Side-chain substitutions in a nanobody directed at a DUF695 domain

The target is a DUF695 domain-containing protein from Actinomycetes, with the sequence: MFEWHGWATIRTTPEVVDFEDSATGDTVQAVARLVEGAQGIVNETVDLRWANGDLHLWVAGAHNHEGPRQLELYQAVAQAAPGSYGVLYTFDHDDEHWKRYVMRRGDVRLEVDESLSPHVPMVEDEDTDD

The starting nanobody, numbered sequentially along its chain, is: QVQLVESGGGLVQAEGSLRLSCLVSGDVNVYLALGWYRQAPGKQREFVARIFILGSTDYADSVRGRFTISKDNSKKTLYLQMGSLQPEDTAVYYCRLTAPGDYWGQGTQVTVSS

All structures and binding outcomes described here are computed, and none comes from an experiment.

The first mutant is S56W/T98I. In the starting design, which serves as the reference, S56 of CDR2 hydrogen-bonds to target E72, and T98 of CDR3 rests on target G37. The pair is predicted to be beneficial and becomes the reference. The pose shifts: W56 lies against target E66 and G67, I98 stays on G37, and binder R50 leaves target I41 to hydrogen-bond with the backbone of G37 and A38. Glycine leaves backbone exposed, which a broad ring may cover well, but neither substitution can be credited alone.

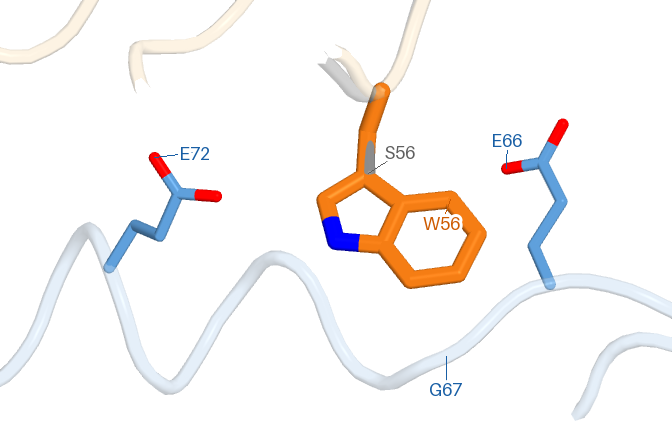
S56W near target E66, G67 and E72, with the old binder laid onto the new pose; close-ups show old side chains in gray, new ones in orange and target residues in blue. Dashes in these pictures mark polar contacts in a single prediction; the text follows the consensus of the predictions, so the two can differ.

The mutant L32I/D58Y alters a CDR1 leucine that touches target A38, E72 and L73, and an aspartate that forms a salt bridge with target R69. Predicted binding is weaker. I32 keeps L73 and reaches L34 but leaves A38 and E72, while Y58 contacts I41 and hydrogen-bonds to R69. Binder R50 also loses A38. The forfeited charge pair or the poorer fit of a β-branched side chain could be responsible.

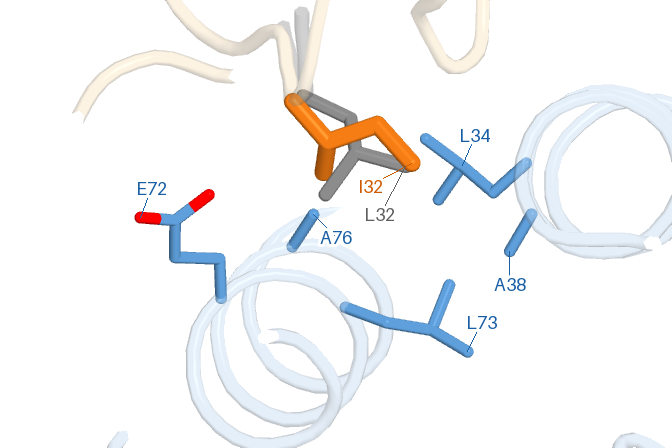
L32I among target L34, A38, E72, L73 and A76.

P100M replaces a CDR3 proline that nestles against target A30, L34 and A80, with a backbone hydrogen bond to R33. The substitution is predicted to be deleterious. Methionine retains only A30, and binder R50 loses its hydrogen bonds to G37 and A38. The compact proline ring probably both fits between these helical residues and holds the loop in shape.

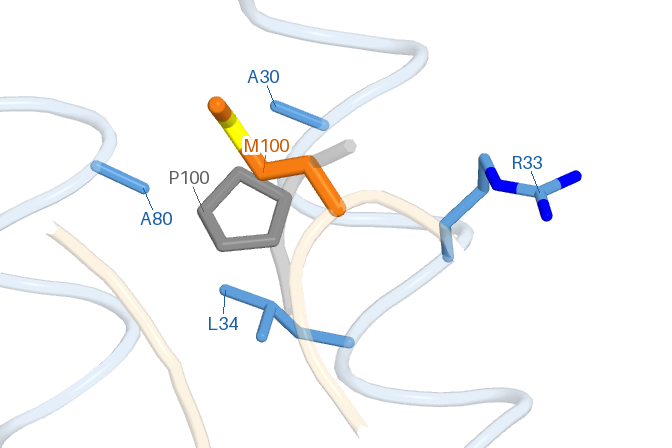
P100M beside target A30, R33, L34 and A80.

T57V/P100F changes the same proline together with a threonine that has no persistent contact with the target. This mutant is less likely to bind, by the model. V57 remains uninvolved, and F100 touches target A30 and A80 but neither L34 nor R33. Binder R50 loses the same hydrogen bonds as with methionine, which suggests that position 100 is the cause and that hydrophobic bulk cannot stand in for proline.

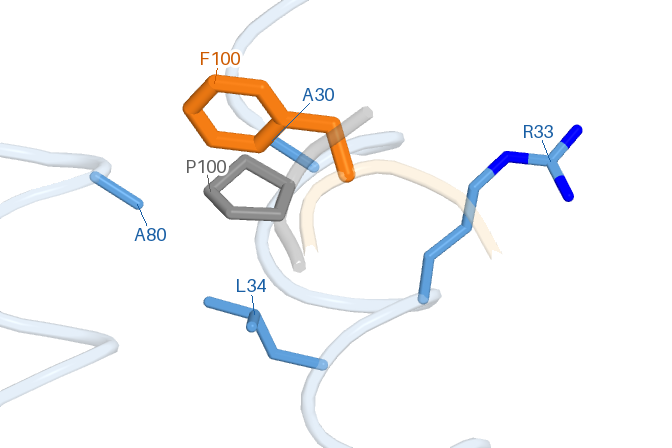
P100F with target A30, R33, L34 and A80.

In F52R/P100G, the proline is exchanged along with a CDR2 phenylalanine that lies against target R69 and E72. The predicted effect is strongly negative. The model cannot place this mutant with confidence, so its contacts are unknown. Arginine would bring a positive charge close to R69, and glycine would remove the proline's packing and rigidity.

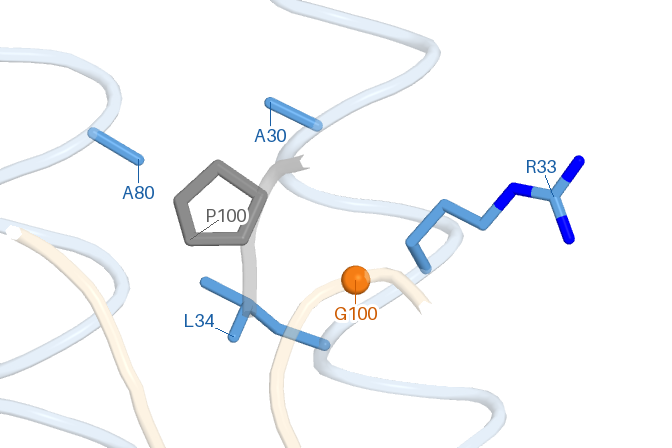
P100G and target A30, R33, L34 and A80.

F52P/W56Q substitutes both CDR2 aromatics, the phenylalanine on target R69 and E72 and the tryptophan on E66 and G67. The mutant is predicted to bind far more weakly, and no reliable pose emerges. Much flat packing surface is removed, and proline may also distort the strand leading into the loop.

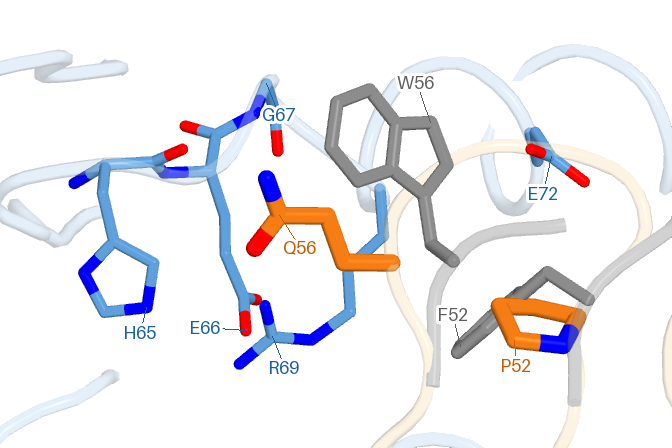
F52P/W56Q laid onto the reference pose, near target E66, G67, R69 and E72.

R50Y/L54H involves an arginine that hydrogen-bonds to the backbone of target G37, A38 and Q39, and a leucine that touches E72. Predicted binding is much weaker, with the arrangement of the complex left uncertain. Arginine can donate hydrogen bonds to several carbonyls at the end of a helix, as tyrosine cannot. That loss is a plausible cause, although histidine may contribute.

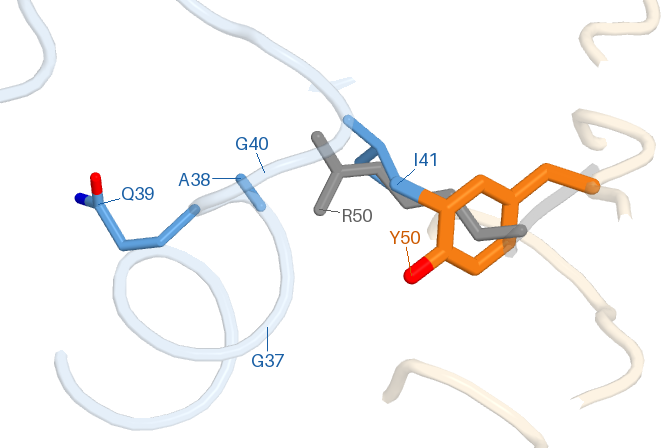
R50Y next to target G37, A38, Q39, G40 and I41.

L32D/W56S changes the leucine on target A38, E72 and L73, and returns position 56, which covers E66 and G67, to serine. The combination is predicted to be highly deleterious and yields no dependable structure. The starting design accommodates serine, so suspicion falls mainly on the aspartate, which would put a negative charge in a largely nonpolar site beside E72.

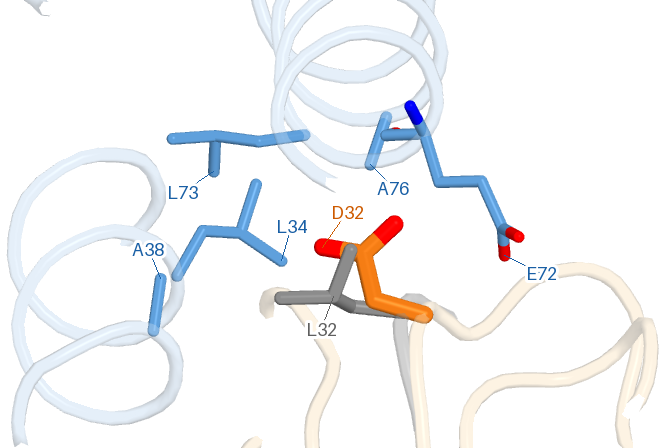
L32D laid onto the reference pose, among target L34, A38, E72, L73 and A76.

V30Q/I98M replaces a CDR1 valine in contact with target A76 and Q79, and the isoleucine over G37. By the model, the mutant is far less likely to bind, and its position on the target is unresolved. Both substitutions trade a β-branched residue for a longer, more flexible one, which may sit poorly on these shallow helical surfaces.

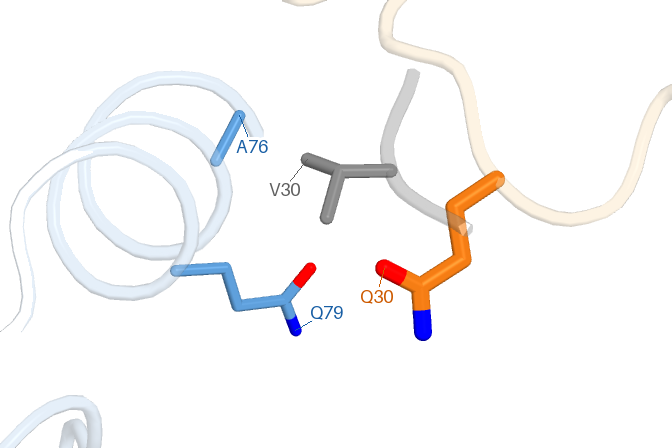
V30Q facing target A76 and Q79.

F52T/W56R returns to the rings that cover target R69 and E72 and target E66 and G67, respectively. A large negative effect is predicted, and the model settles on no trustworthy pose. Arginine might in principle pair with E66, but it would also be near R69, and threonine is probably too small to replace the phenylalanine's packing.

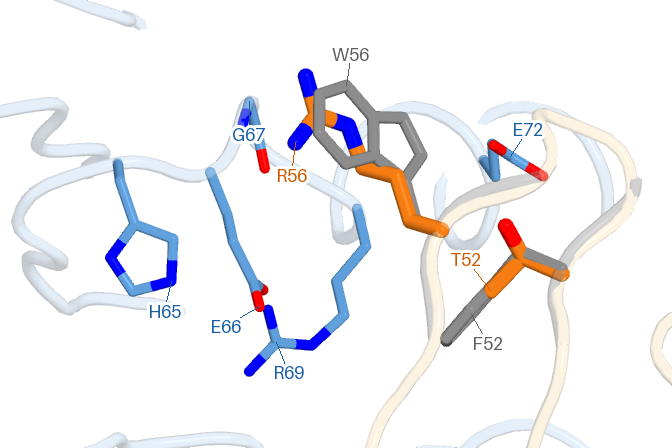
F52T/W56R laid onto the reference pose, with target E66, G67, R69 and E72.

L54A/W56Y alters the leucine against target E72 and the tryptophan against E66 and G67. The mutant is predicted to bind more tightly, and both substitutions pass into the reference. The backbone of A54 hydrogen-bonds to E72, Y56 lies on G67 and R69, and binder D58 gains contact with target I41. Smaller side chains may let CDR2 settle closer while keeping a ring at 56, though their separate effects are unknown.

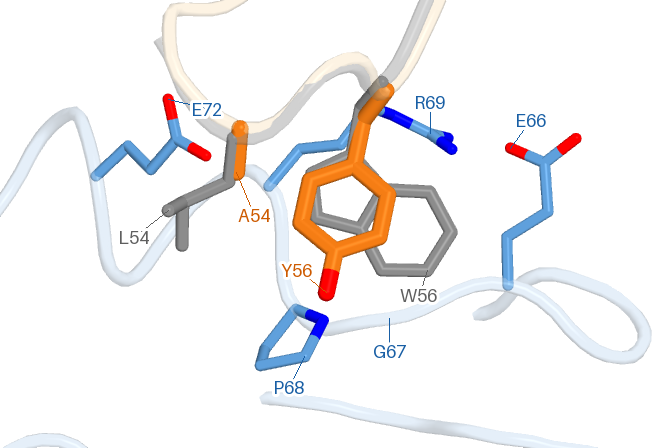
L54A/W56Y near target E66, G67, P68, R69 and E72.

I53R/P100F changes an isoleucine whose backbone hydrogen-bonds to target E72, and the proline on A30, R33, L34 and A80. Predicted binding is far weaker, and no convincing complex is obtained. Phenylalanine at 100 appeared earlier in a mutant with a milder loss, so arginine may add damage of its own, perhaps by disturbing the turn that holds E72.

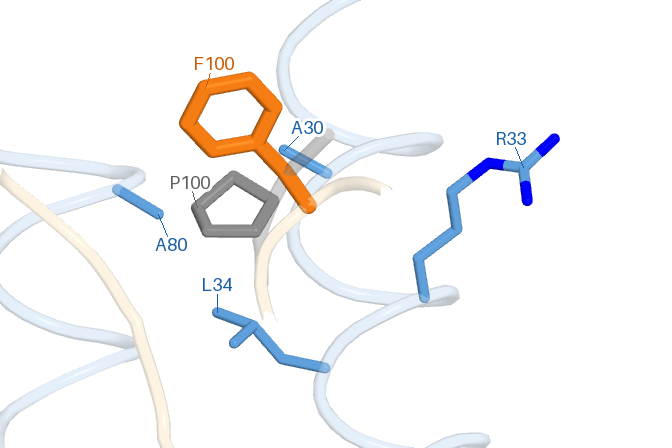
P100F alongside target A30, R33, L34 and A80.

L32F/A54G replaces the leucine on target A38, E72 and L73, and the alanine whose backbone bonds to E72. The predicted effect is negative. F32 keeps the same neighbors, but G54 only grazes E72. Binder V30 loses target A76 and Q79, and binder F52 loses E72. The larger ring may push the binder off this helix, or glycine may loosen the CDR2 turn.

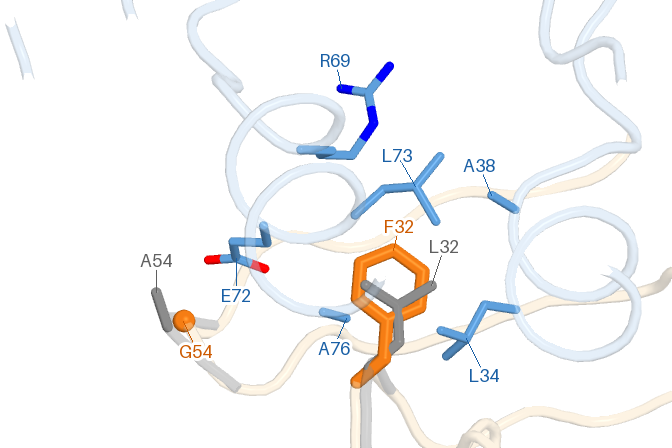
L32F/A54G with target L34, A38, R69, E72, L73 and A76.

I98Y substitutes the isoleucine resting on target G37. On its own, it is predicted to be strongly deleterious. Tyrosine touches E36 as well as G37, and binder L32 gains target L34, but binder R50 loses A38 and binder F52 loses E72. The ring seems too large for this spot and probably displaces other parts of the interface.

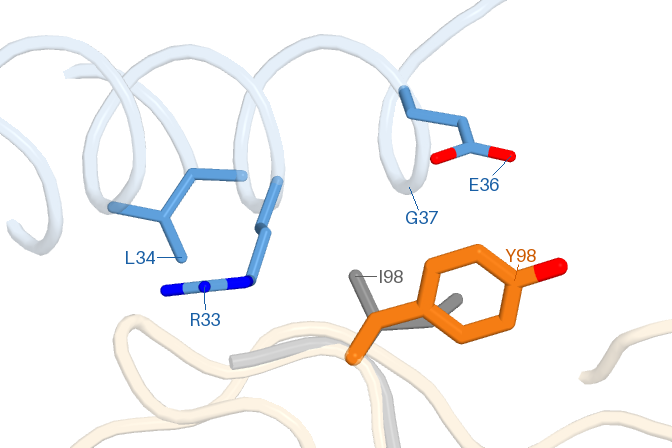
I98Y against target R33, L34, E36 and G37.

F52Y adds a hydroxyl to the ring lying on target R69 and E72. Predicted binding is stronger, and the mutant becomes the reference. Y52 touches the same residues, so the contacts do not explain the gain. A more polar ring edge may simply suit these charged surroundings.

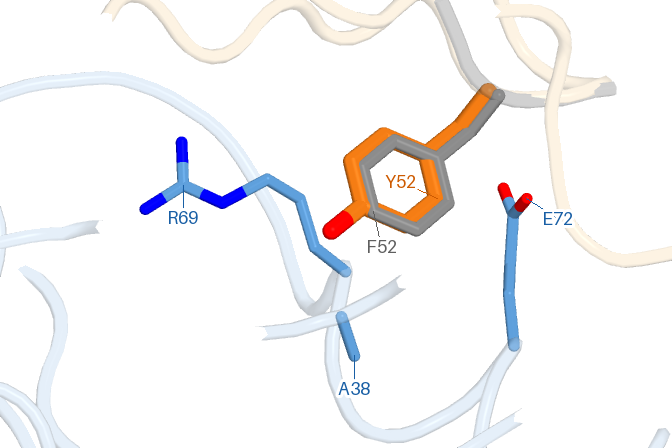
F52Y beside target A38, R69 and E72.

The best design overall carries F52Y/L54A/S56Y/T98I relative to the start. It is predicted to bind far more tightly, with a confidently modelled interface, and its sequence is: QVQLVESGGGLVQAEGSLRLSCLVSGDVNVYLALGWYRQAPGKQREFVARIYIAGYTDYADSVRGRFTISKDNSKKTLYLQMGSLQPEDTAVYYCRLIAPGDYWGQGTQVTVSS

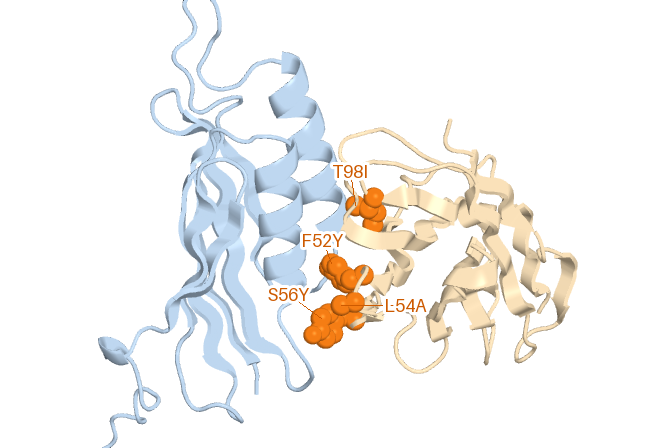
The final complex, with the target in pale blue, the binder in pale orange and the side chains that differ from the start as orange spheres.

Against this target, the predictions favor a CDR2 that wraps the stretch from E66 to E72. It carries aromatic rings at binder positions 52 and 56, with tyrosine at both in the best design, and a turn at I53 and A54 whose backbone hydrogen-bonds to target E72. Binder D58 supplies a negative charge for target R69, and binder R50 donates hydrogen bonds to the backbone of G37 to Q39. The target's helices appear to prefer compact nonpolar partners: V30 on A76 and Q79, L32 on A38 and L73, I98 on G37, and P100 on A30, L34 and A80. The final model also has binder F47 on target G40 and I41, binder R96 in a salt bridge with target E36, and binder D102 against target R33, although these positions were never varied.

The predictions most directly disfavor tyrosine at 98 and methionine in place of P100. Evidence from paired substitutions, which is less certain, also argues against other replacements of P100, removing the ring at 52, giving up R50 or D58, changing the shape or charge of L32, lengthening V30, and introducing arginine at 53 or glycine at 54.